User: The target is a nitrogen fixation protein NifU-related protein. Its site is largely helical and mixes acidic side chains with leucines and a tyrosine. How can a binder cover the greasy parts while satisfying the charges beside them?

Target: MSEKEIYSELILDLYRNPVNFGSLGKADISVEGGNPLCGDEVKFELRVSKGKIEEIMFSGHGCAISRAAESLLTEMVKGKTLHEVEKLTEKDMFGLLGNVIQTRVKCALLGLVVLKEGIRAYGKNPERKAVVTGIRI

Starting binder: DLLELARAGADYLLRELPPRLRGRFGKAIRDAYRELRERPPTRADLREFVRRIRRIAAELREAGPNDPRVFRIEQAMRRFAIRFLLALLAEQ

A model of the two together, with the target as the first chain:
Amino acid sequence: MSEKEIYSELILDLYRNPVNFGSLGKADISVEGGNPLCGDEVKFELRVSKGKIEEIMFSGHGCAISRAAESLLTEMVKGKTLHEVEKLTEKDMFGLLGNVIQTRVKCALLGLVVLKEGIRAYGKNPERKAVVTGIRI
Amino acid sequence: DLLELARAGADYLLRELPPRLRGRFGKAIRDAYRELRERPPTRADLREFVRRIRRIAAELREAGPNDPRVFRIEQAMRRFAIRFLLALLAEQ
């Protein structure tokens, strides 16, 4: 099978059956944001240990690209340091998702923007849990 | 090294299978890895490995839909398949 077929199957599968979808019981970082133009929303909850993401879950609602991107992002960042995640770029997300049509770029990037803002807030006050809401892209 | 990732993933999944399911599902996982290793794998072989792992996960879920250990390992298999596919796509 071609790479296009595998990619389309992966996105559809992750839309219907996301991985890392749900809520953590206790989280060191809780961050929520959305895209007001299309109504996509995402919330991430992370448990951090020794500067690394030990567990991560996401919830919310959105289009197929948004949901698939959030599944892939959460799976990719498990075990990474917060610093490594802060360095992720748009190119990294497009590499994760393959070809993203221009009208879907915001869907593809919502999760990355929201996640990085939560991590940034945690860095400002690492002695306490970070709770960030209302991020809009 | 995709072959090392496949070996490590298969070994982990085999250790995590509930004992009652290790026969049929353990054989399926071992067979998938063995076939990947029979010769230097092409990208098509690597994509087929991903599909086989995903199929095994679906069959496992059907075999024990209300067993939390089955749910846990089924989810681990899906995450492994995702990690492997991501590694494959990153190699170009």

Model: That depends on which binder side chain meets each patch. All structures and outcomes here are computed predictions, plausible but unverified by measurement. Each trial mutates the reference, meaning the best binder so far, and is compared with it.

User: Does binding get worse or better with Arg78→Lys + Arg79→Leu + Ile82→Val?

Model: Worse, the model predicts. On binder helix 4, Arg78 forms a salt bridge with target Asp13, while Arg79 and Ile82 lie against target Val19 and Glu75. The variant cannot be placed reliably, so its contacts are unknown, and no single mutation can be blamed.

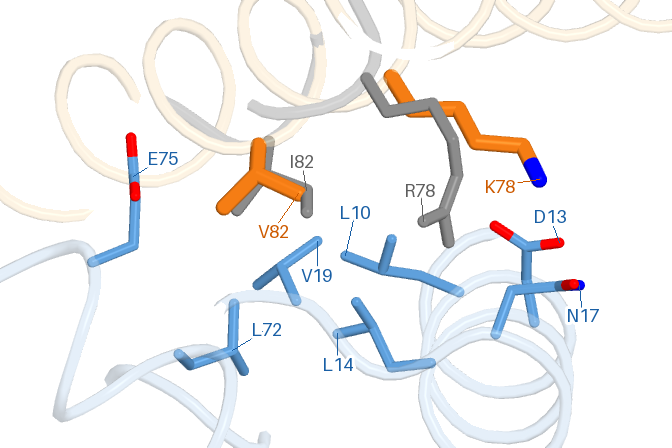
Ile82→Val and Arg78→Lys near target Asp13, Leu14 and Val19, with old side chains gray, new ones orange and target residues blue. Dashes in these pictures mark polar contacts in a single prediction; the text follows the consensus of the predictions, so the two can differ.

User: Ala87→Arg would impair recognition of the target. True?

Model: Not true; predicted recognition stays about steady. Neither side chain at this helix 4 position makes lasting contact. Binder Arg83 loses its hydrogen bond to the backbone of target Glu75, apparently at little cost. The reference stays.

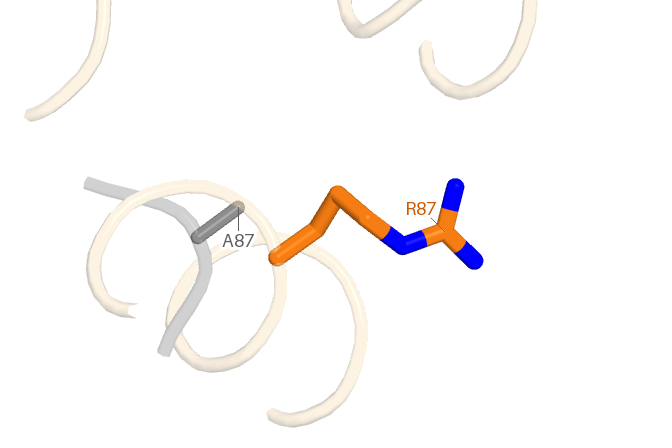
Ala87→Arg, with no target residue close enough to draw.

User: Evaluate Arg78→Tyr + Arg79→Thr + Leu85→Thr: better binder, worse binder, or equivalent?

Model: A worse binder, by prediction. Tyrosine cannot reproduce the salt bridge to target Asp13, and threonine offers less hydrocarbon where binder Leu85 meets target Ile6 and Leu10. Either could matter, but no dependable complex emerges to show it.

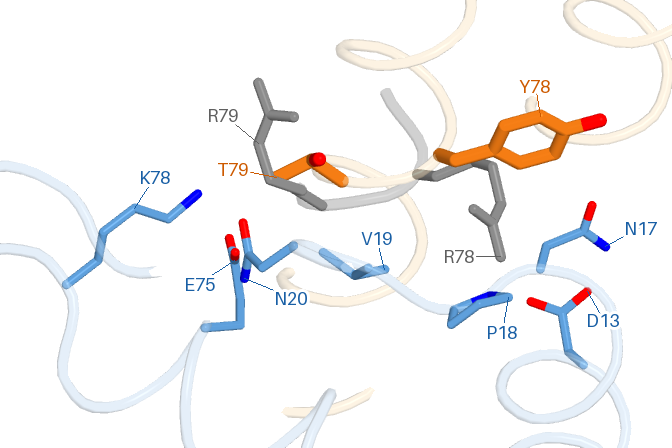
Arg78→Tyr and Arg79→Thr near target Asp13, Asn17, Val19 and Glu75.

User: Is Arg83→Asn an upgrade over the reference for binding?

Model: No, it is a predicted downgrade. Arg83, on binder helix 4, pairs with the charge of target Glu75 and hydrogen-bonds to its backbone. The variant's placement is uncertain, but short, neutral asparagine probably lacks the reach and charge that suit this glutamate.

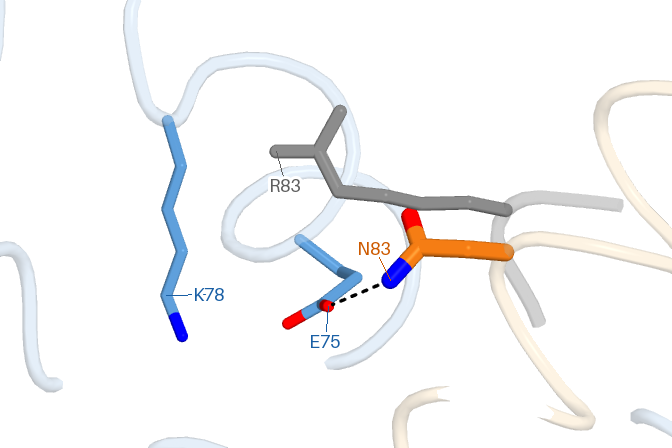
Arg83→Asn near target Glu75 and Lys78.

User: Is binding better after Ile82→Trp, or not?

Model: It is expected to be worse. Binder Ile82 sits among target Leu14, Val19 and Glu75. The large indole ring may not fit there, though the model offers no trustworthy arrangement to confirm that.

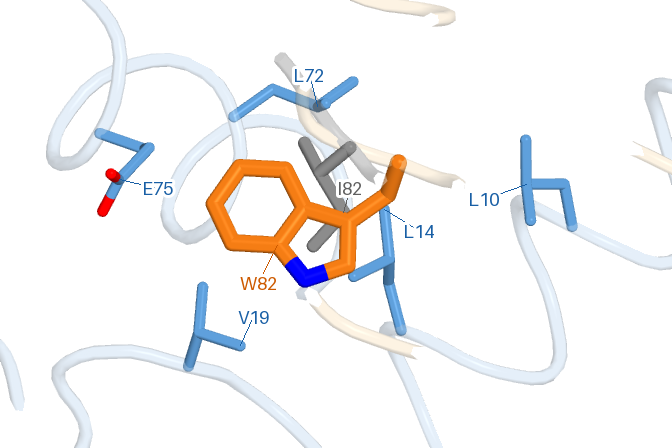
Ile82→Trp near target Leu14, Val19, Leu72 and Glu75.

User: Does binding get worse or better with Leu86→Lys?

Model: Far better, the model predicts. Leu86, on binder helix 4, touches target Leu96. Lysine keeps that contact, reaches target Tyr7 and Met76, and hydrogen-bonds to the backbone of target Gly95. Its long stem and polar tip plausibly suit this mixed patch. Elsewhere, binder Arg47 gains a salt bridge to target Glu3, while binder Arg78 and Arg83 lose hydrogen bonds to the target backbone. This becomes the reference.

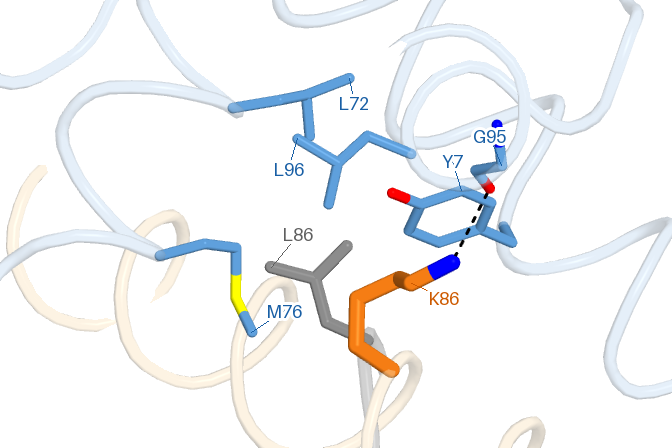
Leu86→Lys near target Tyr7, Met76, Gly95 and Leu96.

User: Arg47→Leu + Arg54→Phe + Arg78→Lys would impair recognition. True?

Model: Not true; predicted recognition improves. On binder helix 3, Arg47 and Arg54 give up salt bridges to target Glu3 and Asp13. Instead, the leucine rests against target Glu3 and Tyr7, and the phenylalanine covers target Leu10, Asp13 and Leu14. Binder Lys78 keeps the bridge to Asp13, and as the binder shifts, its Arg61 forms another. Covering nonpolar surface while still pairing the aspartate may explain the gain. All three mutations carry forward, with no way to divide the credit.

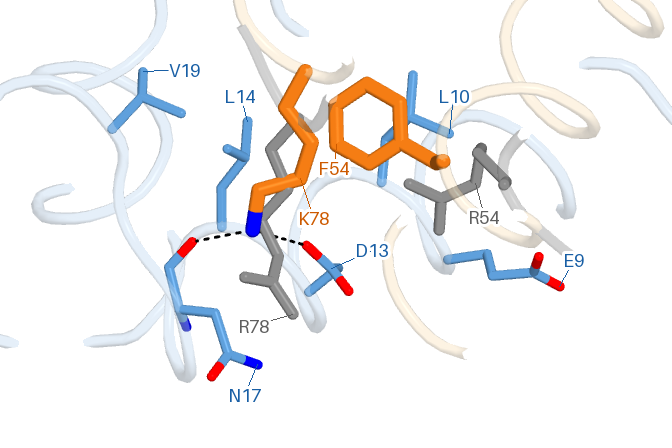
Arg78→Lys and Arg54→Phe near target Leu10, Asp13, Leu14 and Asn17.

User: Evaluate Arg51→Lys + Arg61→Glu + Leu89→Phe: better, worse, or equivalent?

Model: A far worse binder, as modelled. In the reference, binder Arg51 and Arg61 pair with target Glu9 and Asp13, and binder Leu89 touches target Leu96. The variant finds no convincing fit. Repulsion between the new glutamate and Asp13 is a plausible cause, but this trial does not isolate it.

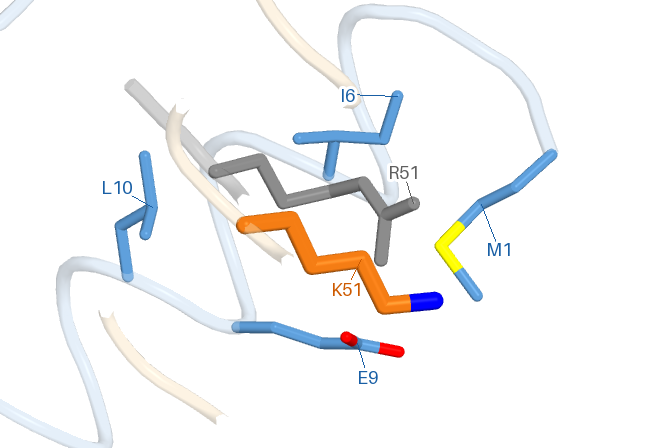
Arg51→Lys near target Met1, Ile6 and Glu9.

User: Is Arg61→Gln + Arg83→Ile + Leu85→Phe an upgrade?

Model: No, it is a large predicted downgrade. The mutations remove charges that pair with target Asp13 and Glu75, and enlarge the side chain against target Tyr7. Lost attraction or crowding could be responsible; the new contacts cannot be assigned reliably.

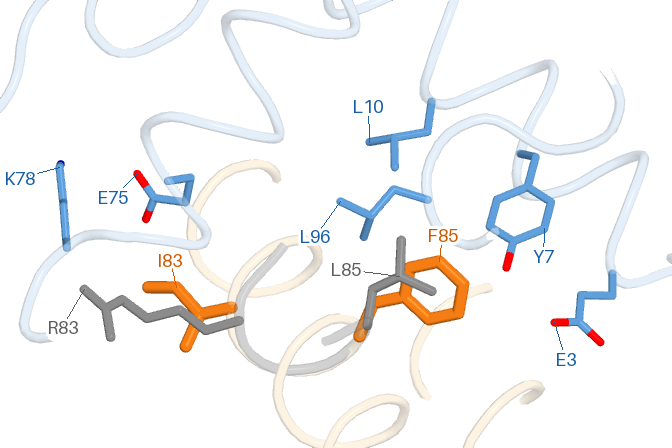
Leu85→Phe and Arg83→Ile near target Tyr7, Leu10 and Glu75.

User: Is binding better after Arg43→Tyr + Ala58→Asn + Arg61→Tyr, or not?

Model: No, computed binding is far worse. On binder helix 3, Tyr43 hydrogen-bonds to target Tyr7, and Asn58 to target Asp13, which the alanine only grazes. But the arginines' salt bridges to target Glu3 and Asp13 vanish, and binder Tyr61 makes no lasting contact. Neutral hydrogen bonds seem a poor exchange for charge pairing here.

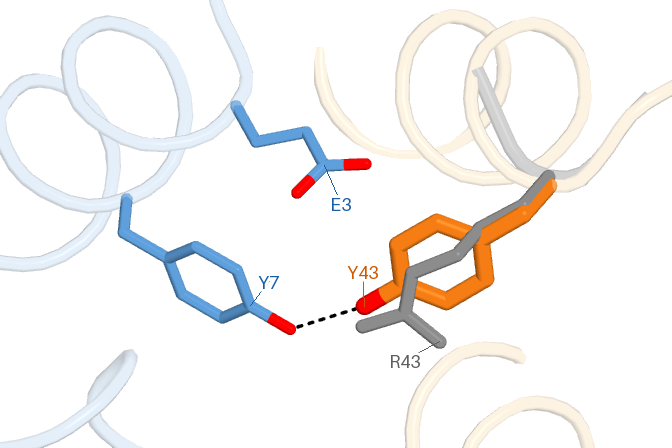
Arg43→Tyr near target Glu3 and Tyr7.

User: Does binding get worse or better with Arg55→Lys + Arg79→Tyr + Ile82→Tyr?

Model: Far worse, according to the prediction. Binder Arg55 pairs with target Glu9, binder Arg79 lies against target Val19 and Glu75, and binder Ile82 nestles among target Leu14, Leu72 and Glu75. The variant has no reliable placement. Crowding at binder position 82 would agree with the tryptophan trial, though the other mutations may contribute.

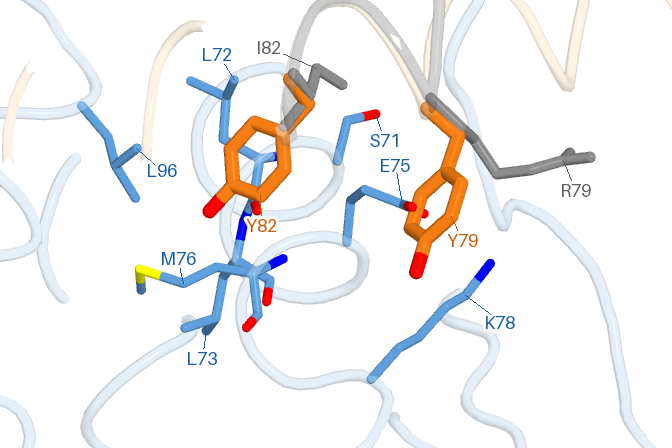
Ile82→Tyr and Arg79→Tyr, laid onto the earlier design's pose, near target Leu72, Glu75 and Met76.

User: Tyr12→Arg would impair recognition. True?

Model: Not true; recognition is expected to stay about the same. This position lies on binder helix 1, where neither residue steadily engages the target. The mutation is not kept.

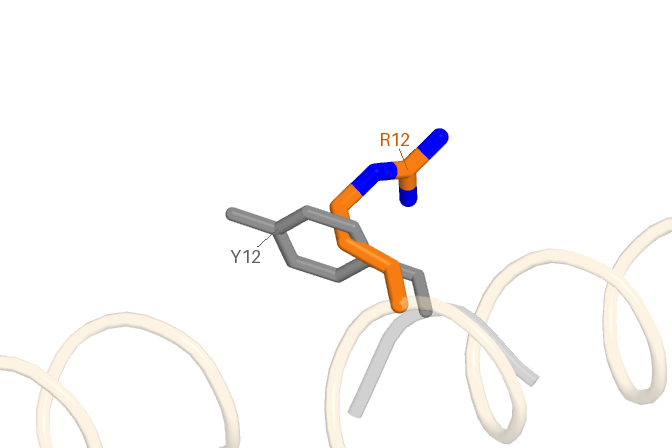
Tyr12→Arg, with no target residue near enough to show.

User: Evaluate Ala44→Leu + Glu48→Asp + Lys86→Ile: better, worse, or equivalent?

Model: A better binder, by prediction. On binder helix 3, Leu44 reaches target Glu3, which alanine does not, while position 48 remains marginal. In the reference, binder Lys86 now hydrogen-bonds to the backbone of target Met76 and sits near the like charge of target Lys80. Isoleucine instead contacts target Met76 and Leu96, possibly relieving repulsion. Since lysine beats leucine in the earlier setting, greasiness alone is an unlikely explanation, and no mutation is isolated here. All three enter the reference.

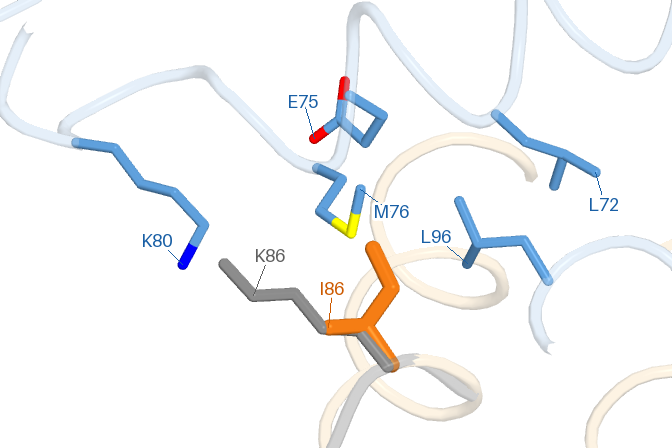
Lys86→Ile near target Met76, Lys80 and Leu96.

User: Is Glu35→Asp + Glu62→Ala + Leu89→Pro an upgrade?

Model: No, it is a predicted sideways move. Binder positions 35 and 62, on helices 2 and 3, make no stable contact before or after. Proline gives up the leucine's contact with target Leu96 and tends to break helices, but may be tolerated so near the chain's end. The reference stands.

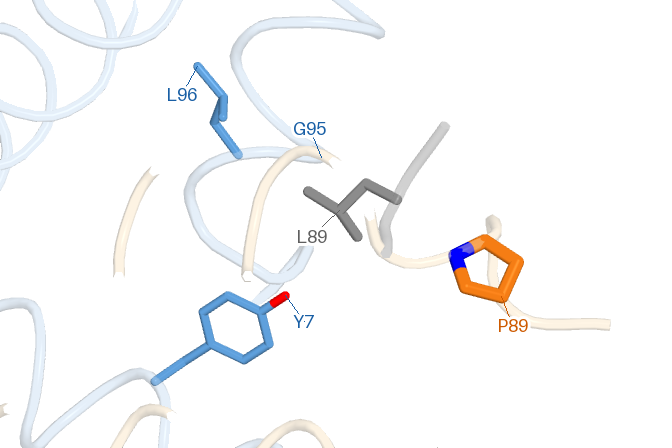
Leu89→Pro near target Tyr7, Gly95 and Leu96.

User: Is binding better after Phe54→Tyr + Ala58→Leu + Leu85→Ala, or not?

Model: No, modelled binding is far worse. Binder Tyr54 gains a hydrogen bond to target Asp13 but loses target Leu14. Binder Ala85 only brushes target Tyr7, which the leucine rests against, and position 58 still scarcely reaches Asp13. Reduced nonpolar contact is a likely cause.

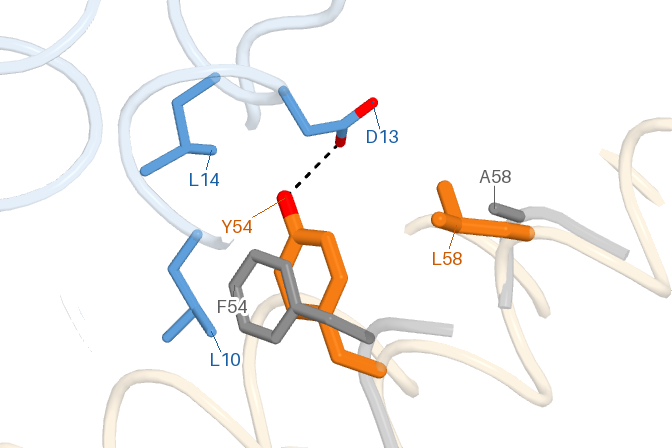
Phe54→Tyr and Ala58→Leu near target Leu10, Asp13 and Leu14.

User: Does binding get worse or better with Leu44→Tyr + Leu47→Asn + Phe54→Tyr?

Model: Far worse, the model predicts. The binder loses target Glu3 at position 44 and target Ile6 and Tyr7 at position 47. Its Tyr54 again trades target Leu14 for a hydrogen bond to Asp13. That recurrence casts suspicion on the hydroxyl, although Phe54→Tyr is never tried alone.

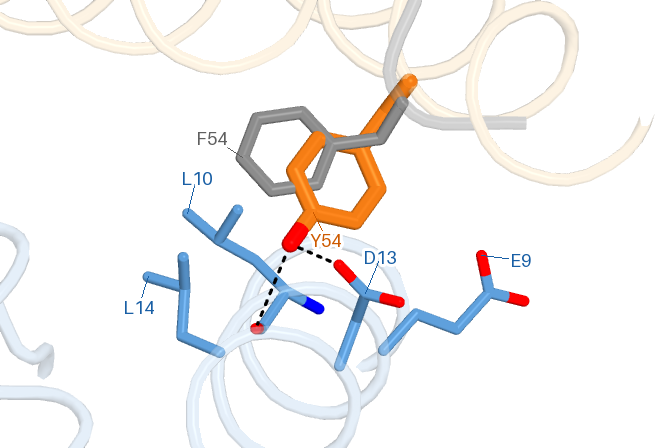
Phe54→Tyr near target Glu9, Leu10, Asp13 and Leu14.

User: Which design is best overall?

Model: The one carrying Ala44→Leu + Arg47→Leu + Glu48→Asp + Arg54→Phe + Arg78→Lys + Leu86→Ile. It is predicted to bind far better than the start, with a confidently modelled interface.

Final binder: DLLELARAGADYLLRELPPRLRGRFGKAIRDAYRELRERPPTRLDLLDFVRRIFRIAAELREAGPNDPRVFRIEQAMKRFAIRFLIALLAEQ

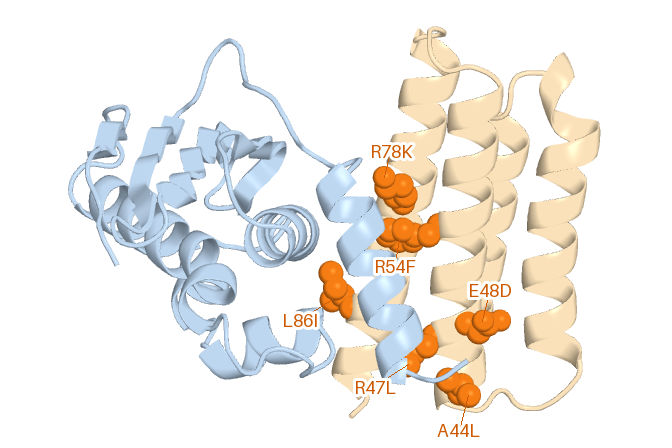
The final complex, with the target pale blue, the binder pale orange and side chains that differ from the start as orange spheres.

User: What does this target want from a binder?

Model: The predictions favor a nonpolar face on binder helices 3 and 4. Binder Leu47 and Leu85 meet target Tyr7, binder Val50 and Phe54 cover target Leu10, and binder Ile82 fits against target Leu14 and Leu72. Binder position 86 does well when it reaches target Met76, as both lysine and isoleucine do.

Around that face, they favor positive charges for the target's acids: binder Arg43 for Glu3, Arg55 for Glu9, Arg61 and Lys78 for Asp13, and Arg83 for Glu75.

They disfavor a large aromatic at binder position 82 and asparagine at 83. Less certainly, because the evidence comes from combined mutations, they also argue against removing the binder's charge at 61, putting asparagine at 47 or tyrosine at 54, and shrinking its Leu85.